Client: The target is a nitroreductase from Pontibacter: MATSTENKIAVHQLIESRWSPRAFTNESVSEEQMETLFEAARWAPSAMNEQPWRFIYATKENREAFDKLFSCLVEGNSWAKNASALFITVAKKNYDFNGKLNSVALHDVGLATGNILLQATDMGLHVHLMGGYDAARAQVVLGIPEGFEPVAMGAVGYAGDPESLPEGLKTRELAPRQRKPLSELAFKGEWNQQ

The starting nanobody, numbered sequentially along its chain, is: QVQLQESGGGLVQPGGSLRLSCAASGSGFEKFHVGWYRQDPGKGRELVALIIKVGIGAYAGSVKGRFTISRDNAKNTVYLEMSSLKPEDTAVYYCNAYRLLSAFSGLDFWGQGTQVTVSS

Predicted complex (target, then binder):
Amino acid sequence: MATSTENKIAVHQLIESRWSPRAFTNESVSEEQMETLFEAARWAPSAMNEQPWRFIYATKENREAFDKLFSCLVEGNSWAKNASALFITVAKKNYDFNGKLNSVALHDVGLATGNILLQATDMGLHVHLMGGYDAARAQVVLGIPEGFEPVAMGAVGYAGDPESLPEGLKTRELAPRQRKPLSELAFKGEWNQQ
Amino acid sequence: QVQLQESGGGLVQPGGSLRLSCAASGSGFEKFHVGWYRQDPGKGRELVALIIKVGIGAYAGSVKGRFTISRDNAKNTVYLEMSSLKPEDTAVYYCNAYRLLSAFSGLDFWGQGTQVTVSS
Repeated sequence: MATSTENKIAVHQLIESRWSPRAFTNESVSEEQMETLFEAARWAPSAMNEQPWRFIYATKENREAFDKLFSCLVEGNSWAKNASALFITVAKKNYDFNGKLNSVALHDVGLATGNILLQATDMGLHVHLMGGYDAARAQVVLGIPEGFEPVAMGAVGYAGDPESLPEGLKTRELAPRQRKPLSELAFKGEWNQQ
Repeated sequence: QVQLQESGGGLVQPGGSLRLSCAASGSGFEKFHVGWYRQDPGKGRELVALIIKVGIGAYAGSVKGRFTISRDNAKNTVYLEMSSLKPEDTAVYYCNAYRLLSAFSGLDFWGQGTQVTVSS
């Protein structure tokens, strides 16, 4: 696994080292480890402290639940069948206190998911987030009620040997990590200002 | 290529039962997830039951406890057992076989539909 050696600005090691493998070992992830990930998510900030995030998950030992989650993924994400656990993040769309649309619900679910990624990294686990799933069918398969919508899916496990992947995926797993220059992402005062 | 043919629709009294069948021709049906949709005139299709390729069924809240989906891959057929039927269940029922290939592409095959009418 390669990392950039030209980082001029130091950040916390968990932020720098976090990465998204597709190859996982056969090692199980416990219910307690999954609970720890969702506890980390629980401490994310949210508008009005709405806490609009919900999570549906299964370890591979819960065969039926795991198969239901896996069935929601596109076949390009079939490598996730070898993960130790799968989860889906779900957003509550409206505020409880007034029933109005929470326009930042998806944003706040992303904050909670970011906590999951860093917590997993600290525990020696890895998470790969996926947008390649069928949200409409997931609603029915997973019993997600009206007023809630799926956001992303994730695979959890211990990083495995890239040789276990098909060649195209192995190539992606071994590719050097790249990041856009900070000047393309952060602007002083106005769009595209240096 | 998958071709689907629904059968088993008809007229039934409230509280009655029907069994719908979705027979597939073509290769690879066992690789598909299958859904049953229903449609009132002038409205979009509503997913009511779905069976993933490994045989686990799931149901919309409006039919949970009353409908049961199952599949027989040896016969290339998916069944929808409908019980405790209500006038609200009146619709054309469509079978859909699908595979999710990528975020931007998939295979989606539909039957021609079978009419279910629930009235006294």

Consultant: Every structure and binding outcome discussed here is a computed prediction, not a measurement.

Client: What does Ile52→Leu/Tyr98→Arg do? In the binder, Ile52 of CDR2 rests against the target's Asp67 and Ser71, and Tyr98 of CDR3 against its Arg137.

Consultant: It gives a predicted loss. Leu52 keeps only Ser71, and Arg98 trades Arg137 for a salt bridge to the target's Asp134. The binder's Tyr37 also loses its hydrogen bond to Arg137, and its Leu50 leaves the target's Val141. The new charge pair apparently cannot repay these disturbances.

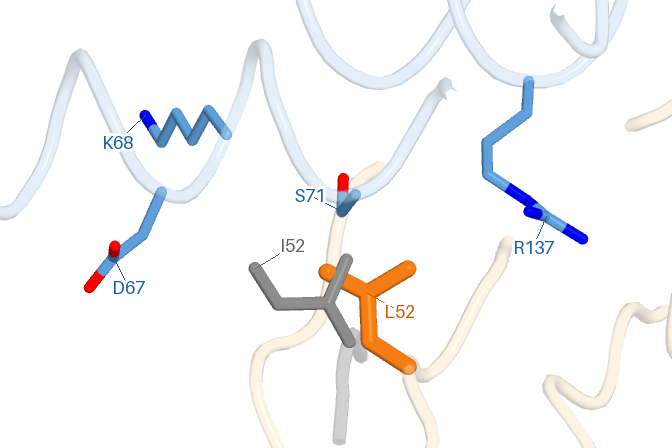
Ile52→Leu near Asp67, Lys68 and Ser71, with the old side chain gray, the new one orange and target residues blue. Throughout, dashed lines are the polar contacts of just the one model drawn; only those that persist from model to model count as bonds in the text.

Client: How about Leu50→Asp/Ile52→Tyr? These CDR2 residues lie against target helices, Leu50 at Val141 and Ile52 at Asp67 and Ser71.

Consultant: The predicted loss is large, and the binder has no reliable placement. Aspartate probably suits a greasy valine poorly, and tyrosine may be too bulky, though either could be responsible.

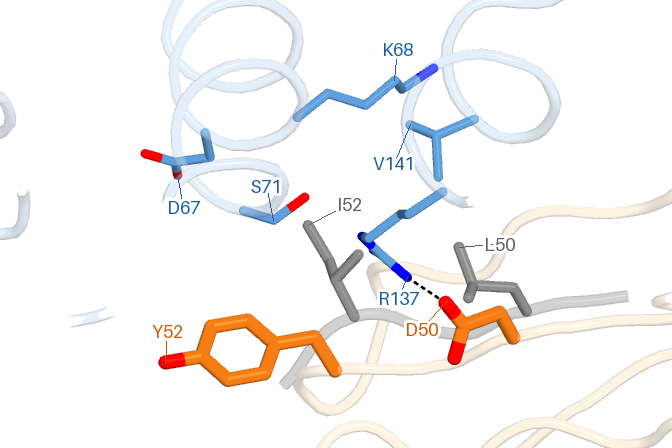
Leu50→Asp/Ile52→Tyr with the target's Asp67, Ser71, Arg137 and Val141.

Client: And Arg99→Ser/Leu101→Phe in CDR3? Arg99 forms a salt bridge with the target's Glu75, while Leu101 hydrogen-bonds, backbone to backbone, with Glu75 and Gly76.

Consultant: This mutant suffers a large predicted loss, leaving its position uncertain. Serine cannot supply the charge pair, and a phenyl ring might disturb the backbone pairing.

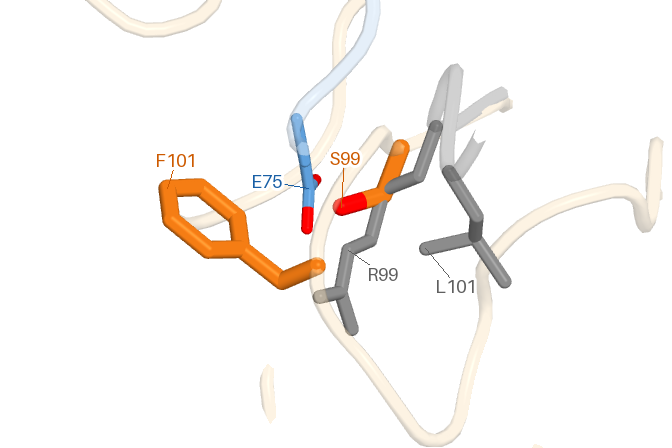
Arg99→Ser/Leu101→Phe, overlaid on the earlier design's pose, beside the target's Glu75.

Client: What about Leu100→Phe/Ser102→Asp? The binder's Leu100 nestles against the target's Val74 and Asp134 and pairs with the Glu75 backbone. Ser102 only grazes Val74.

Consultant: A large loss is predicted, without a trustworthy binding arrangement. Phenylalanine may overfill the leucine's space, or the aspartate may be repelled by the target's nearby acidic residues.

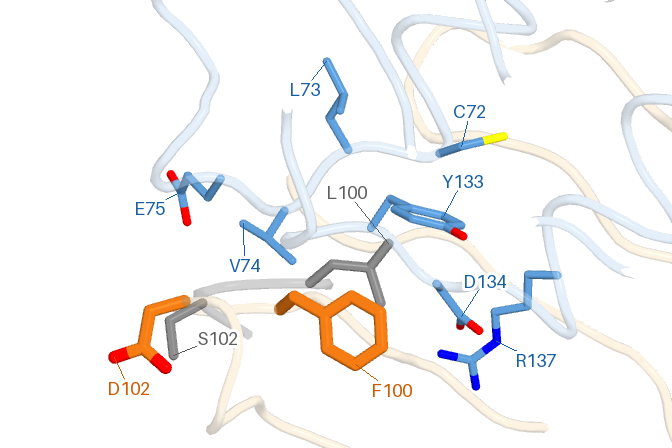
Leu100→Phe/Ser102→Asp with the target's Val74, Glu75 and Asp134.

Client: Take Tyr98→Gln/Asp108→Met. Both CDR3 residues meet the target's Arg137, the tyrosine by packing and the aspartate through a salt bridge.

Consultant: The result is a large predicted loss, with no dependable docking. An aromatic face and a negative charge both suit arginine's flat, positive tip, so removing them together plausibly undoes an anchor.

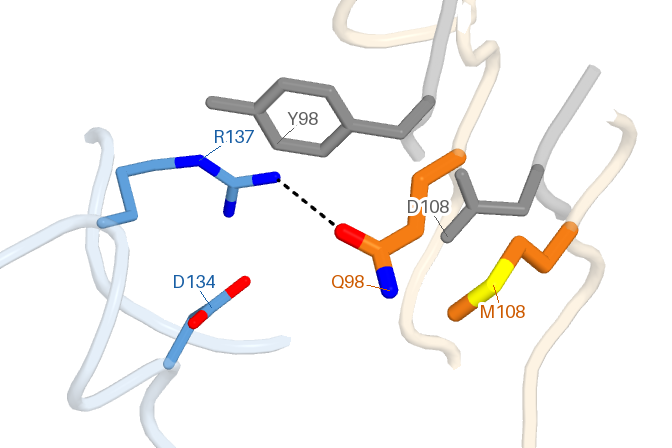
Tyr98→Gln/Asp108→Met near the target's Asp134 and Arg137.

Client: And Ser102→Ala/Asp108→Tyr, changing the serine that brushes the target's Val74 and the aspartate paired with its Arg137?

Consultant: That is a predicted loss, and the placement is again unclear. Since Ser102 contributes little contact, the missing salt bridge is the likelier cause, although it is not isolated.

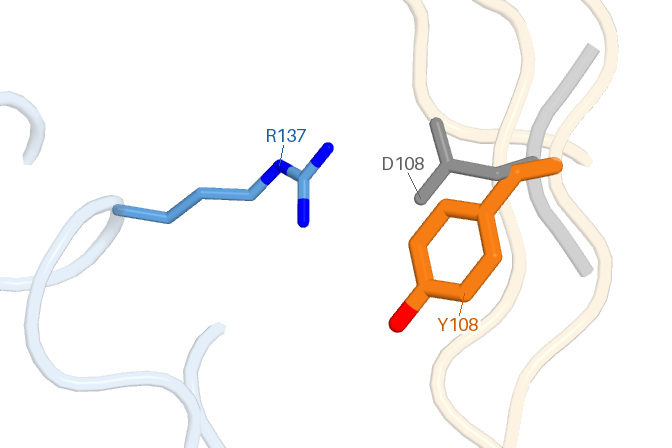
Asp108→Tyr beside the target's Arg137.

Client: What happens with Leu50→Ile/Leu101→Ile? Leu50 touches the target's Val141, and Leu101 makes the backbone bonds to its Glu75 and Gly76.

Consultant: This brings a large predicted gain and becomes the running best. Ile50 reaches Arg137 as well as Val141, Ile101 retains the backbone bonds, and the binder's Leu100 adds contact with the target's Cys72. Isoleucine branches closer to the backbone, which may tighten the fit or favor an extended CDR3 segment. Neither substitution can claim the credit alone.

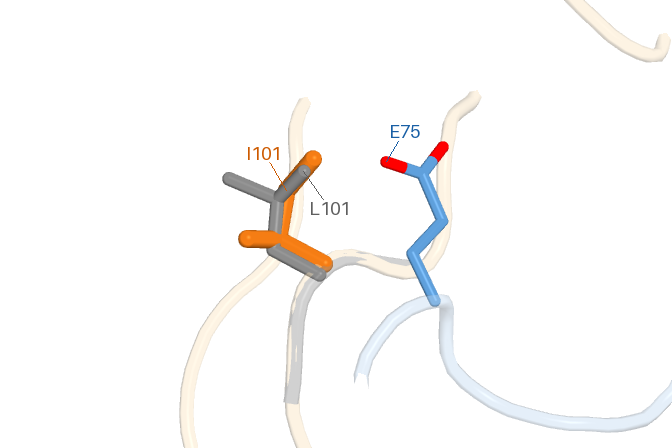
Leu101→Ile beside the target's Glu75.

Client: On that background, how does Ala58→Ser/Ala103→Glu fare? Ala58 in CDR2 sits against the target's Val141, and Ala103 in CDR3 skims its Val74 and Gly132.

Consultant: A predicted gain makes this the running best. Ser58 keeps the Val141 contact and adds a hydrogen bond to its backbone, while Glu103 settles against Gly132. A small hydroxyl and a longer side chain seem to reach target surface that the alanines leave underused.

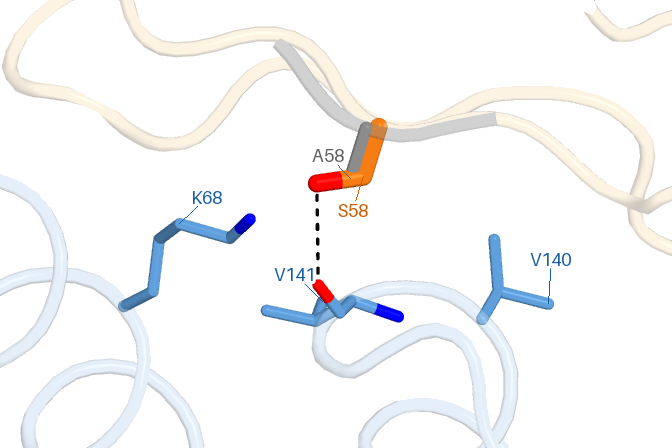
Ala58→Ser near the target's Lys68, Val140 and Val141.

Client: What of Asn96→Ala/Tyr98→Ser? In CDR3, Asn96 hydrogen-bonds to the target's Arg137, and Tyr98 lies against it.

Consultant: The prediction is a large loss, with no settled binding mode. Shortening both side chains probably strips the arginine of a polar partner and its aromatic cover.

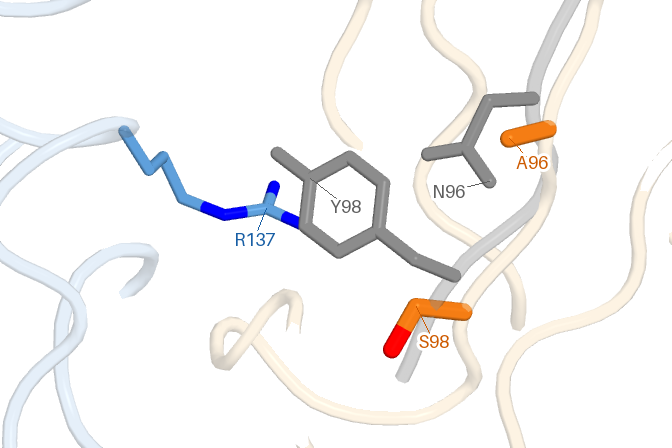
Asn96→Ala/Tyr98→Ser around the target's Arg137.

Client: And Tyr59→Arg/Arg99→Lys? Tyr59 in CDR2 hardly reaches the target's Val140, and Arg99 has the salt bridge to its Glu75.

Consultant: It comes out as a predicted loss. Arg59 remains peripheral, and Lys99 touches Glu75 without forming the bridge, although the binder's Ile50 gains contact with Val140. Positive charge alone may be insufficient here, since arginine offers longer reach and more hydrogen-bond donors.

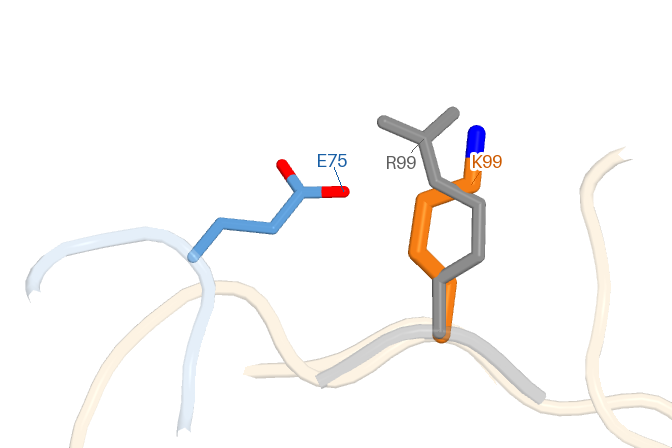
Arg99→Lys beside the target's Glu75.

Client: How about Phe32→Tyr/Tyr59→Val? Phe32 in CDR1 has no persistent target contact, and Tyr59 has just that glancing one with the target's Val140.

Consultant: The pair yields a predicted gain and is carried forward as the running best. Tyr32 still makes no lasting contact, and Val59 only brushes Val140, so the contacts do not explain the result.

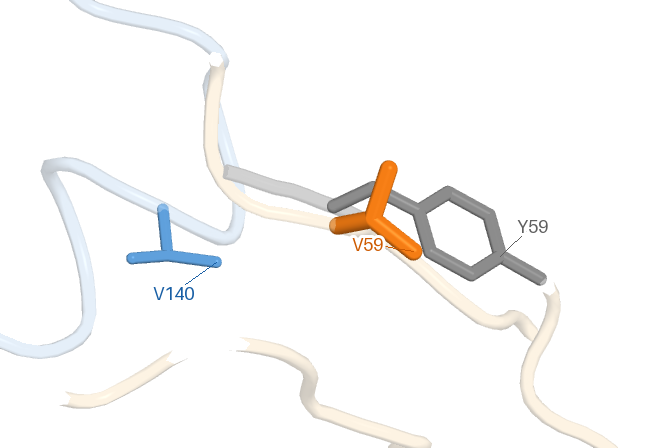
Tyr59→Val near the target's Val140.

Client: What does His33→Arg/Ile101→Arg do? His33 in CDR1 now lightly touches the target's Ser71, and Ile101 pairs with the backbone of its Glu75 and Gly76.

Consultant: It causes a large predicted loss, and no convincing complex emerges. Arginine might seem a natural partner for Glu75, but position 101 binds through its backbone, which isoleucine may hold in shape better. Arg33 could also crowd the interface.

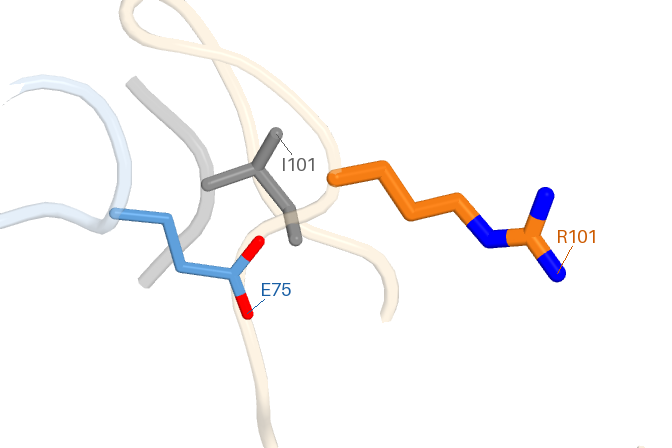
Ile101→Arg beside the target's Glu75.

Client: And Tyr98→Asn/Arg99→Tyr, replacing the ring against the target's Arg137 and the salt-bridge partner of its Glu75?

Consultant: Here too the predicted loss is large and the docking unresolved. Asparagine lacks the broad face and tyrosine lacks the charge, so two neighboring holds are probably weakened at once.

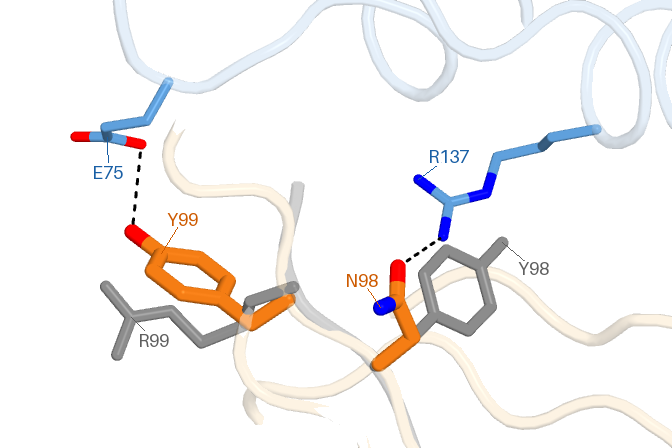
Tyr98→Asn/Arg99→Tyr with the target's Glu75 and Arg137.

Client: What about Tyr98→Asp/Glu103→Ala? Tyr98 covers the target's Arg137. In the running best, Glu103 lies along the target's Gly131 and Gly132 and hydrogen-bonds to the Gly132 backbone.

Consultant: A large predicted loss follows, with the binder's position in doubt. Aspartate could in principle pair with arginine, but it may be too short to replace the ring. Alanine also cannot make the glutamate's hydrogen bond.

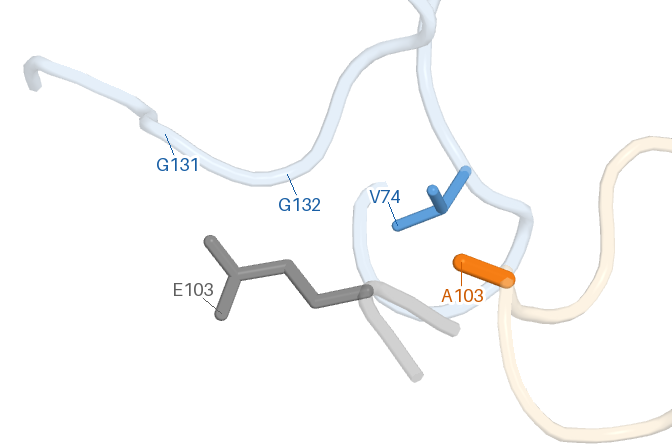
Glu103→Ala, overlaid on the earlier design's pose, near the target's Val74, Gly131 and Gly132.

Client: And Ser58→Ala/Glu103→Ala? Those binder residues hydrogen-bond to the target backbone at Val141 and Gly132, respectively.

Consultant: Restoring the alanines gives a predicted loss. Ala58 still touches Val141, and Ala103 only skims Val74 and Gly132. Both hydrogen bonds vanish, which supports their joint value. Because this mutant still docks with Ala103, Asp98 probably accounts for much of the previous mutant's larger loss.

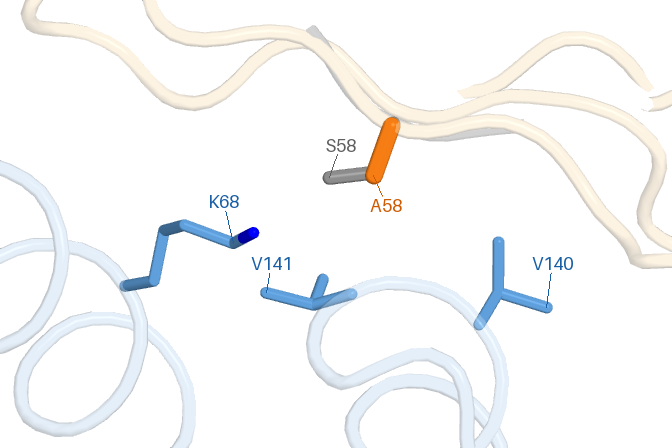
Ser58→Ala near the target's Lys68, Val140 and Val141.

Client: How does Ser58→Arg/Ile101→Thr fare? Ser58 touches and hydrogen-bonds to the target's Val141, and Ile101 holds the backbone of its Glu75 and Gly76.

Consultant: It shows a large predicted loss and no credible placement. Arginine may be too big where alanine and serine fit, and it brings positive charge near the target's Lys68. Threonine keeps isoleucine's branching but is smaller and polar, so branching alone may not suffice.

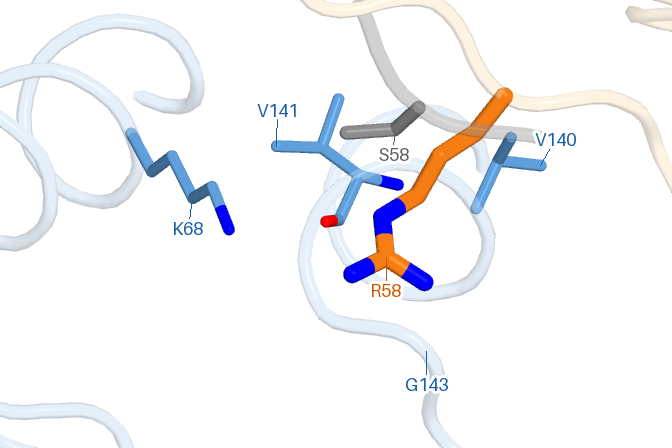
Ser58→Arg near the target's Lys68, Val140, Val141 and Gly143.

Client: Which design is best overall?

Consultant: The one carrying Phe32→Tyr/Leu50→Ile/Ala58→Ser/Tyr59→Val/Leu101→Ile/Ala103→Glu. It shows a large predicted gain over the start, and its interface is modelled with confidence.

Its sequence is: QVQLQESGGGLVQPGGSLRLSCAASGSGFEKYHVGWYRQDPGKGRELVAIIIKVGIGSVAGSVKGRFTISRDNAKNTVYLEMSSLKPEDTAVYYCNAYRLISEFSGLDFWGQGTQVTVSS

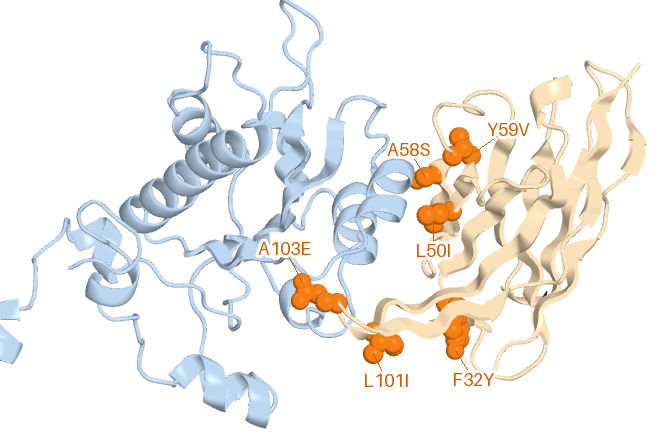
The whole final complex, with the target pale blue, the binder pale orange and side chains that differ from the start as orange spheres.

Client: What does this target want from a binder?

Consultant: The predictions favor surrounding the target's Arg137 with complementary binder side chains: hydrogen-bond partners at Tyr37 and Asn96, an aromatic ring at Tyr98, a negative charge at Asp108, and nonpolar packing from Leu47 and Ile50.

Along the target's loop at Val74 to Gly76, they favor Arg99 for the Glu75 salt bridge, followed by the binder's aliphatic Leu100 and Ile101, whose backbones pair with the loop. Against the target's helices, they favor branched nonpolar residues, with Ile50 at Val141, Ile52 at Asp67, Lys68 and Ser71, and Ile56 at Glu64 and Lys68. A small hydroxyl at binder position 58 and a glutamate at 103 add hydrogen bonds to the target's backbone. Tyr32 and Val59 are favored together, for no evident contact reason.

The predictions disfavor mutants that remove Arg137's partners, replace Arg99 even with lysine, put charge at binder position 50, add bulk at 52, 58 or 100, or make 101 aromatic or polar. Because the substitutions come in pairs, each single-position preference remains an inference.